The target is an Spx/MgsR family transcriptional regulator from Sphingomonadales.

Target sequence: MLTLHGIPNCDTVKKARTWLAAAGIEARFHDFRKDGVPEALDDWVTALGWEVLLNRAGTSFRALPEAERTGLDAGRALALMRTAPAMIKRPVLCGTSGGGRPVLQVSFKPENWAAALAD

Starting nanobody, numbered sequentially along the chain: QVQLQESGGGLVQAGGSLRLSCAASGNISIIFAMGWYRQAPGKEREFVAGIRGRRTKYADSVKGRFTISRDNAKNTVYLQMNSLKPEDTAVYYCAAPSILSEDLYWGQGTQVTVSS

Computed backbone of the complex, before any changes:
């Protein structure tokens, strides 16, 4: 089962949902705000690194005091993301493909997703 | 560049059937899958069906009534629409997810009108 995580009003999340649907790929949707930040976030950070997951380009992060934006590590990045879900890069596609392959993709990148979902 | 050409739309009475076709041409190697969307007047475009290899997905509103299939040799996808209802009236668009872009390739659309 695949789960697509994100915020439903986000354009890139909408595009990913449209792309998956048109490809005949079943995925559940996890809304970071309504459904909460998943416990799996810790596992994602362990697997990929906090730099891959933390959205530093967005308004929420850039509004932080400079002391909060520098000297980051995994623990502080996790705390930021759990406090402010807008700081999690989205979408995140996680789970098992139809062919049984493990999937963990951060940000919608069609070439990477096509390769990961090739069964 | 990929081009998608729909055909098979038309006027049909409720309870009737139609078969839509979508032929893909151009740089086929960048197409990941193919599917169908529809847009009724005053509504947003909505997913109908998608196919990738033997895997298919359907919107709940059409399950059991619509069947998507593909002719791999012709790069053509079909939508068999049975037990049509007036609420199925829409412009039906062929769509193709690409491996190179977030955006889908879209056909021009074909009108399906289901009368009571």
């Amino acid at each position: 089962m695949l789960t697509l995580h994100g915020i439903p009003n986000c354009d890139t999340v909408k595009k990913a949902r449209t792309w998956l649907a048109a490809a005949g790929i079943e995925a559940r949707f996890h809304d970071f705000r309504k459904d909460g930040v998943p416990e799996a976030l810790d596992d994602w950070v362990t697997a990929l690194g906090w730099e891959v997951l933390l959205n530093r380009a967005g308004t929420s992060f850039r509004a932080l005091p400079e002391a909060e934006r520098t000297g980051l590590d995994a623990g502080r990045a996790l705390a930021l993301m759990r406090t402010a879900p807008a700081m999690i890069k989205r979408p995140v596609l996680c789970g098992t493909s139809g062919g049984g392959r493990p999937v963990l993709q951060v940000s919608f990148k069609p070439e990477n997703w096509a390769a990961a979902l090739a069964d | 560049q990929v081009q998608l050409q729909e055909s098979g739309g038309g006027l049909v009475q409720a309870g009737g059937s139609l078969r839509l076709s979508c032929a893909a041409s151009g740089n086929i190697s960048i197409i990941f899958a193919m599917g169908w969307y529809r847009q009724a007047p005053g509504k947003e475009r909505e997913f109908v069906a998608g196919i990738r290899g033997r895997r298919t997905k359907y919107a709940d509103s059409v399950k059991g009534r619509f069947t998507i299939s593909r002719d791999n040799a012709k790069n053509t996808v079909y939508l068999q629409m049975n037990s049509l209802k007036p609420e199925d009236t829409a412009v039906y668009y062929c769509a193709a997810p690409s491996i190179l872009s977030e955006d889908l390739y879209w056909g021009q659309g074909t009108q399906v009108t289901v009368s009571s």

All structures and binding changes described here are computed predictions, and none has been checked by measurement.

## Position 98

What does aspartate in place of Ser98, in the binder's CDR3, do to the starting design?

The variant ranks far lower, with no reliable binding pose. Ser98 hydrogen bonds through its backbone to the target's Trp19. Aspartate keeps that backbone, so the trouble may be a negative charge beside a largely nonpolar surface.

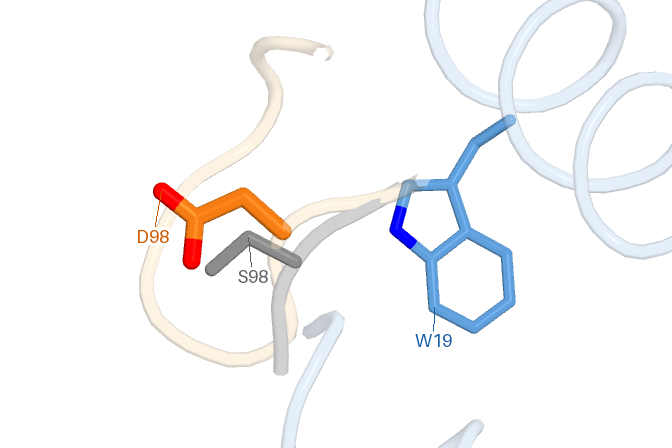
Aspartate in place of Ser98 near Trp19, with the old side chain gray, the new one orange and target residues blue. Throughout, dashed lines are the polar contacts of just the one model drawn; only those that persist from model to model count as bonds in the text.

## Position 101

How does valine in place of Ser101, also in CDR3, fare?

It ranks far lower and cannot be placed with confidence. Ser101 only grazes the target's Trp19 and Pro110, which does little to explain the result. A branched side chain might disturb the loop's shape.

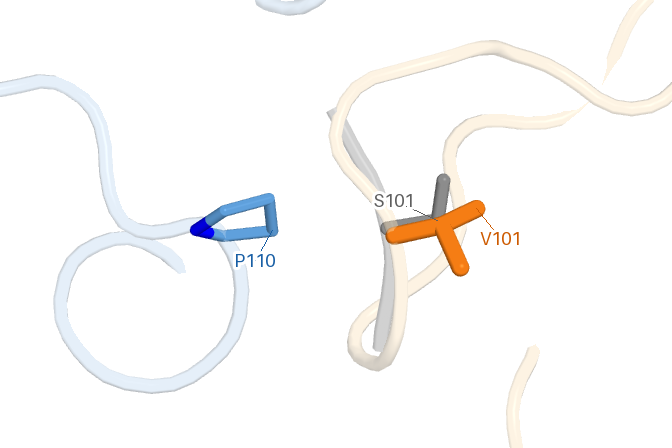
Valine in place of Ser101, with the target's Pro110.

## Position 33

What follows from serine in place of Ala33 in CDR1?

The modelled interaction gets much weaker, and no dependable pose emerges. Ala33 rests against the target's Ala23. Serine adds a hydroxyl, which probably finds little room and no good partner in this nonpolar contact.

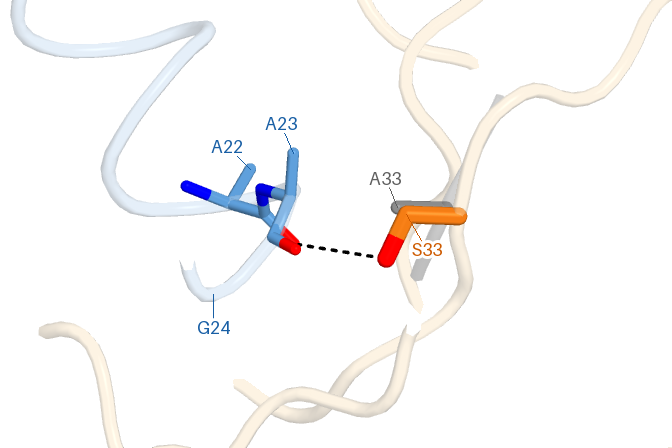
Serine in place of Ala33, facing the target's Ala22, Ala23 and Gly24.

## Positions 50 and 104

What about threonine in place of Gly50 in CDR2, together with lysine in place of Leu104 in CDR3?

This variant ranks far lower, and its pose is uncertain. Gly50 skims the target's Ala21, Ala22 and Gly24, while Leu104 lies against Thr18 and Trp19. Added bulk at the first site or positive charge at the second could be responsible.

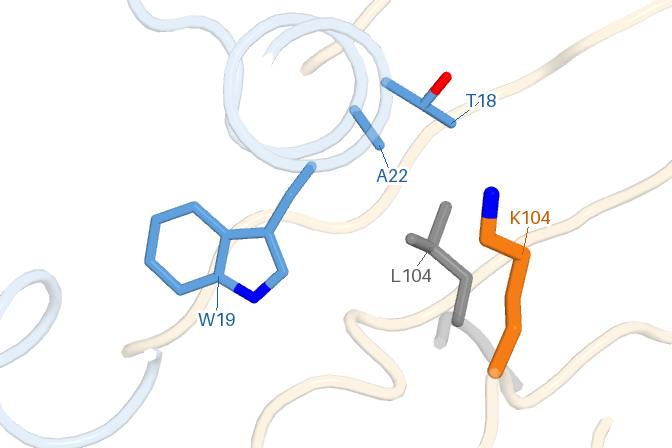
Lysine in place of Leu104, overlaid on the parent's pose beside the target's Thr18, Trp19 and Ala22.

## Position 53

How does arginine in place of Gly53 in CDR2 compare?

It ranks higher and becomes the parent sequence. Gly53 has no consistent contact with the target, whereas arginine hydrogen bonds to the backbone of the target's Ala118. Its long side chain plausibly helps by reaching a polar partner near the end of the target chain.

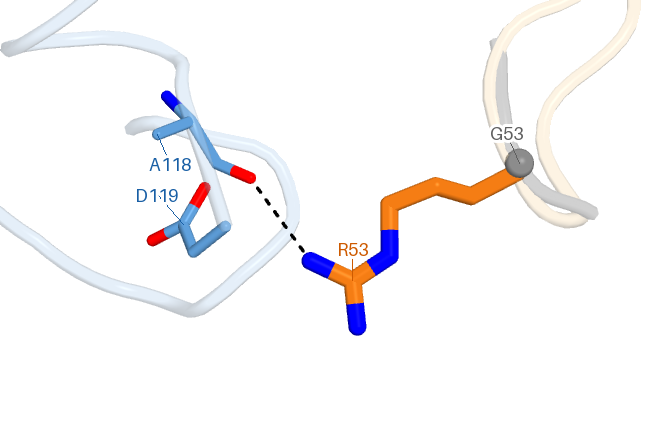
Arginine in place of Gly53, near the target's Ala118 and Asp119.

## Position 32

What is the effect of threonine in place of Phe32 in CDR1?

The modelled interaction weakens sharply, leaving no credible pose. Phe32 sits among the target's Trp19, Ala23, Ala114 and Leu117. Threonine is smaller and more polar, and probably cannot fill this hydrophobic patch.

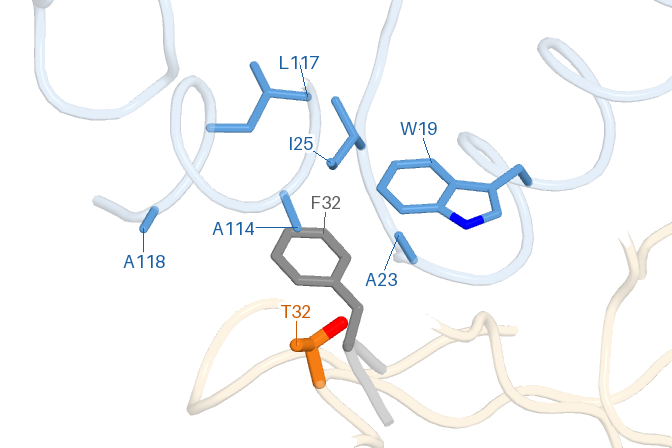
Threonine in place of Phe32, among target residues including Trp19, Ala23, Ala114 and Leu117.

## Positions 57 and 97

What happens with leucine in place of Lys57 in CDR2 and alanine in place of Pro97 in CDR3?

The variant ranks higher, and both swaps enter the parent sequence. Leucine keeps lysine's contacts with the target's Gly24 and Glu26 and adds Ala21. Alanine retains proline's contact with Trp19 but gives up Ala22 and Ala23.

The binder's Ile51 and Arg55 also gain hydrogen bonds to the backbone of the target's Ala22 and Asp119, respectively. The binder may seat more snugly, though neither swap can be credited alone.

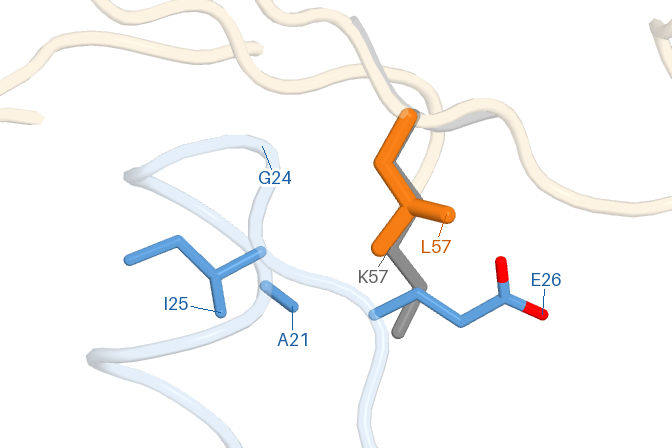
Leucine in place of Lys57, with the target's Ala21, Gly24, Ile25 and Glu26.

## Position 102

What does valine in place of Glu102 in CDR3 change?

The ranking is about the same, so the parent sequence stays. Valine still touches the target's Lys15, Phe108 and Pro110 but cannot form glutamate's salt bridge with Lys15. The binder's Arg55 also stops packing against the target's Gly98. The salt bridge appears dispensable, perhaps because the binder's Asp103 can also pair with that lysine.

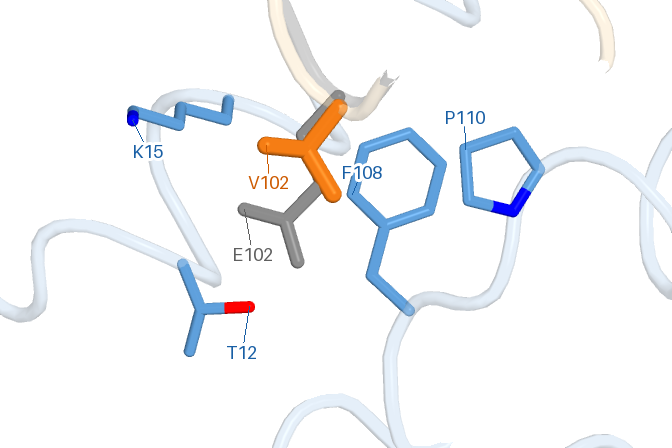
Valine in place of Glu102, beside the target's Thr12, Lys15, Phe108 and Pro110.

## Position 50

Where does isoleucine in place of Gly50 rank?

It ranks lower. Isoleucine presses against the target's Ala22, Ala23 and Gly24, and the binder's Phe32 and Arg52 gain contacts too. However, the framework's Tyr37 loses its hydrogen bond and packing with the target's Thr18, and Phe47 leaves the target's Ala21. The bulk seems to lever the framework away from the helix.

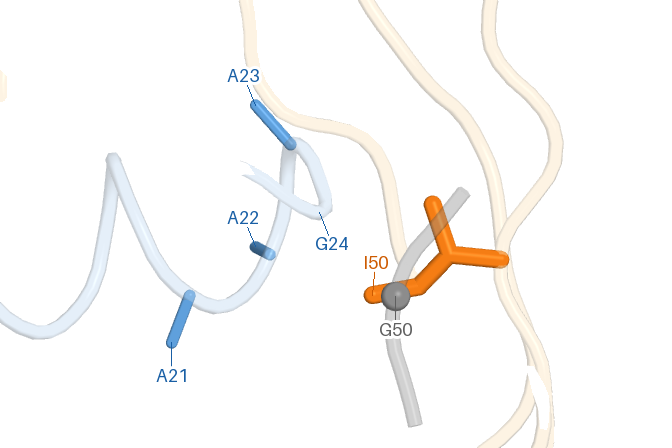
Isoleucine in place of Gly50, with the target's Ala21 through Gly24.

## Positions 57 and 102

What comes of serine in place of Leu57 combined with proline in place of Glu102?

The modelled interaction gets much weaker. Serine keeps only the target's Gly24, losing Ala21 and Glu26. Proline retains Lys15, Phe108 and Pro110, without the salt bridge. Elsewhere, the binder's Phe32 gains the target's Ile25, while Arg52 stops packing against Ala118.

Valine showed that the salt bridge can go, so lost packing at 57 or proline's constraint on the loop is a likelier cause.

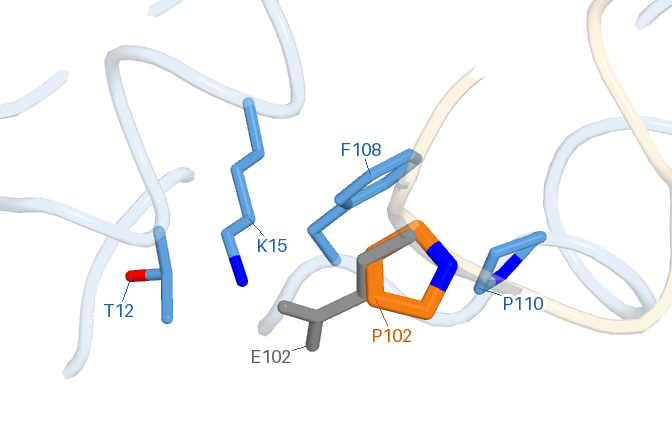
Proline in place of Glu102, near the target's Lys15, Phe108 and Pro110.

## Positions 50 and 98

How does the binder respond to arginine in place of Gly50 and phenylalanine in place of Ser98?

It ranks far lower, with no trustworthy pose. Arginine needs much more space than glycine near the target's Ala21, Ala22 and Gly24, and phenylalanine brings a large ring to the residue that bonds to Trp19. Crowding at 50 would fit the isoleucine result, but either swap could contribute.

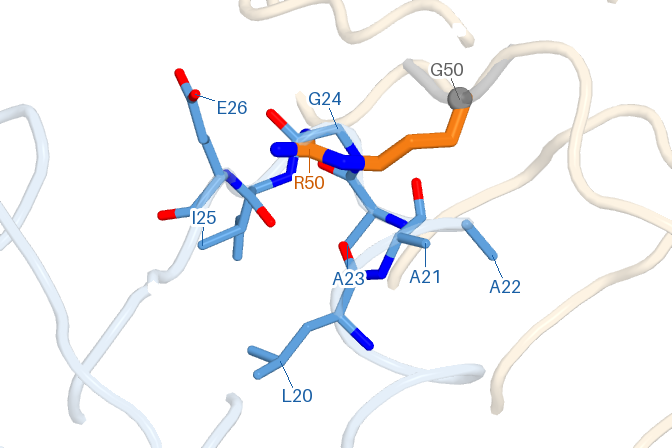
Arginine in place of Gly50, overlaid on the parent's pose beside the target's Leu20 through Glu26.

## Position 52

What does tyrosine in place of Arg52 do in CDR2?

The modelled interaction gets weaker. Arginine touches the target's Ala23 and Ala118 and hydrogen bonds to the Ala118 backbone, whereas tyrosine keeps only the packing with Ala118. The binder's Ile51 and Arg53 also lose their hydrogen bonds, and Arg55 loses a packing contact, although Leu104 gains the target's Ala22. Arginine's flexible, polar side chain probably helps position the whole loop.

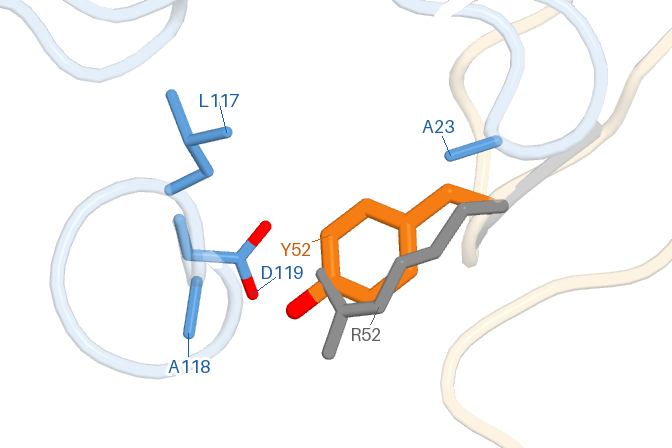
Tyrosine in place of Arg52, with the target's Ala23, Leu117, Ala118 and Asp119.

## Positions 50 and 104, aromatic swaps

How do tyrosine in place of Gly50 and phenylalanine in place of Leu104 fare together?

The variant ranks far lower and has no convincing pose. A ring at 50 probably crowds the target's Ala21, Ala22 and Gly24. Phenylalanine might fit against Thr18 and Trp19 as leucine does, but this pairing cannot tell us.

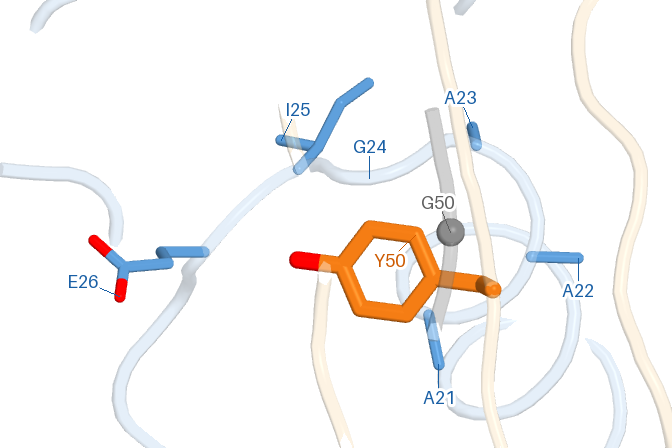
Tyrosine in place of Gly50, beside the target's Ala21 through Glu26.

## Position 33 revisited

What is the result of glycine in place of Ala33?

The modelled interaction gets stronger, and this variant becomes the parent sequence. Glycine gives up alanine's packing against the target's Ala23 and merely brushes Ala22 and Ala23. The backbone hydrogen bond to Ala22 now comes from the binder's Met34 instead of Ile51. The binder's Phe32 gains the target's Ile25, and Leu104 gains Ala22.

Removing the methyl group may let the helix settle closer, which would also fit serine's poor showing.

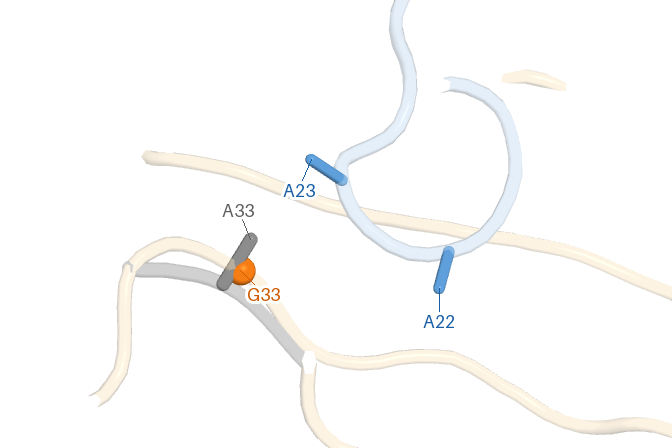
Glycine in place of Ala33, facing the target's Ala22 and Ala23.

## Position 35

What about methionine in place of Gly35 in CDR1?

It ranks far lower. Glycine scarcely meets the target's Ala22, while methionine packs against both Thr18 and Ala22. The binder's Ile51 regains its backbone bond and Glu102 trades the target's Pro110 for Lys15, but Tyr37 loses its hydrogen bond to Thr18 and Leu104 loses Ala22. Methionine likely takes up space the helix needs.

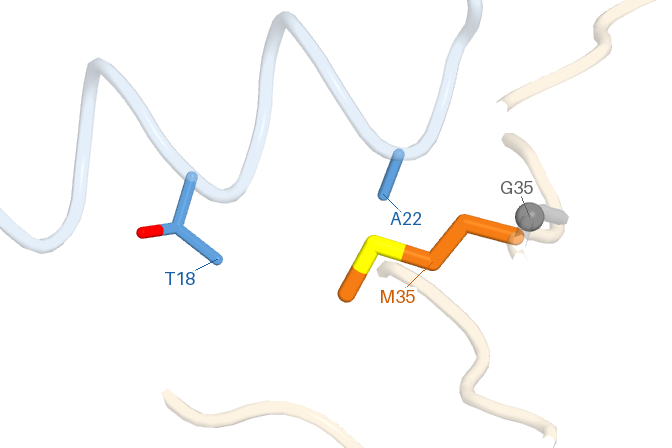
Methionine in place of Gly35, with the target's Thr18 and Ala22.

## Position 98 revisited

How does valine in place of Ser98 compare?

It ranks about level, and the parent sequence is retained. The backbone hydrogen bond to the target's Trp19 persists, so serine's hydroxyl seems unnecessary. Alongside the aspartate result, this suggests a site suited to small, uncharged side chains.

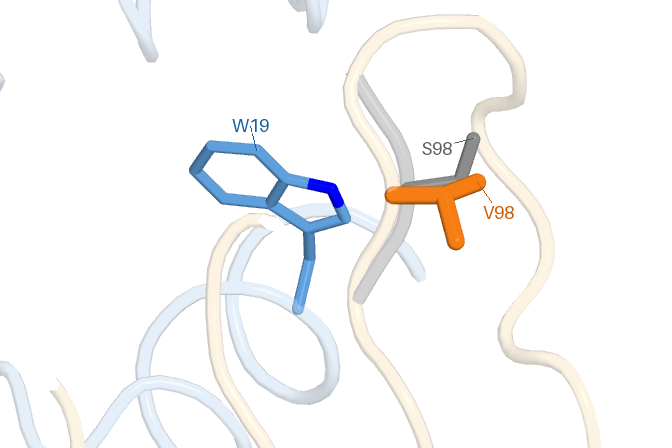
Valine in place of Ser98, near the target's Trp19.

## Position 102 revisited

What does valine in place of Glu102 do now that the parent sequence carries Gly33?

The modelled interaction is essentially unchanged, and the swap is not kept. In this parent, glutamate touches the target's Phe108 and Pro110 without a salt bridge. Valine keeps both contacts and adds Lys15, again suggesting that the charge matters little.

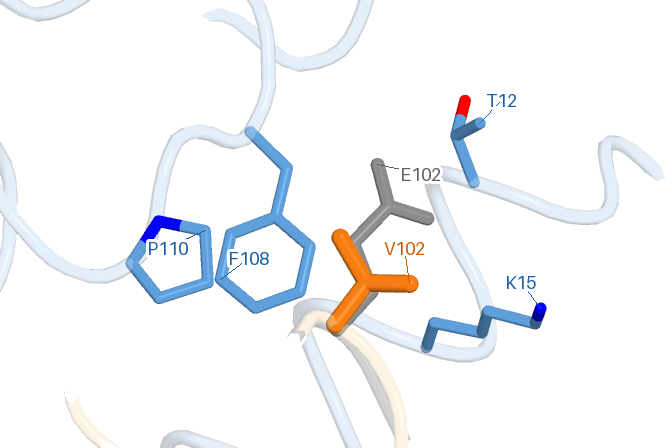
Valine in place of Glu102, with the target's Thr12, Lys15, Phe108 and Pro110.

## Position 57

Where does tyrosine in place of Leu57 rank?

It ranks about the same, so leucine stays. Tyrosine keeps the target's Gly24 and Glu26 and exchanges Ala21 for Ile25, while the binder's Arg52 stops packing against Ala23. Either large side chain seems able to cover this loop.

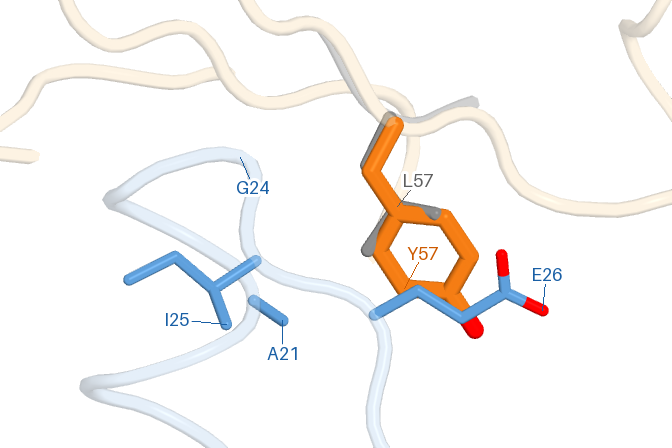
Tyrosine in place of Leu57, beside the target's Ala21, Gly24, Ile25 and Glu26.

## What the target wants

The best design carries glycine in place of Ala33, arginine in place of Gly53, leucine in place of Lys57 and alanine in place of Pro97. It ranks far higher than the start, with a confidently predicted interface.

Final sequence: QVQLQESGGGLVQAGGSLRLSCAASGNISIIFGMGWYRQAPGKEREFVAGIRRRRTLYADSVKGRFTISRDNAKNTVYLQMNSLKPEDTAVYYCAAASILSEDLYWGQGTQVTVSS

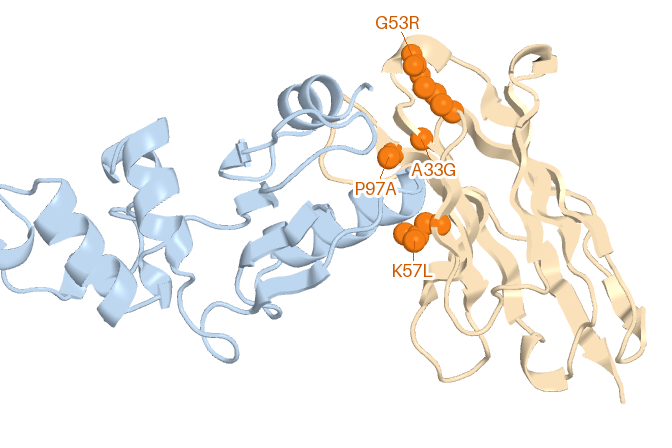
The final complex, with the target pale blue, the binder pale orange and side chains that differ from the start as orange spheres.

The predictions favor a binder that leaves room for the target's helix from Thr18 to Ala23. That means glycine at binder positions 33, 35 and 50, with Tyr37, Phe47, Ala97 and Leu104 lining the helix and Met34 bonding to its backbone. Position 32 favors a large hydrophobic side chain, here phenylalanine, against the target's Trp19, Ala23, Ile25, Ala114 and Leu117.

In CDR2, the predictions favor arginine at 52 and 53 near the target's Ala118, although Arg53's hydrogen bond is not evident in the final model. Arg55 reaches the target's Gly98, and leucine or tyrosine suits position 57.

In CDR3, the binder's Ser98 and Ile99 use their backbones to bond to the target's Trp19 and Glu111, and Asp103 pairs with Lys15. Valine is tolerated at 98 and 102. The predictions argue against aspartate at 98, valine at 101, threonine at 32, tyrosine at 52 and added bulk at 33, 35 or 50, even where that bulk makes new contacts.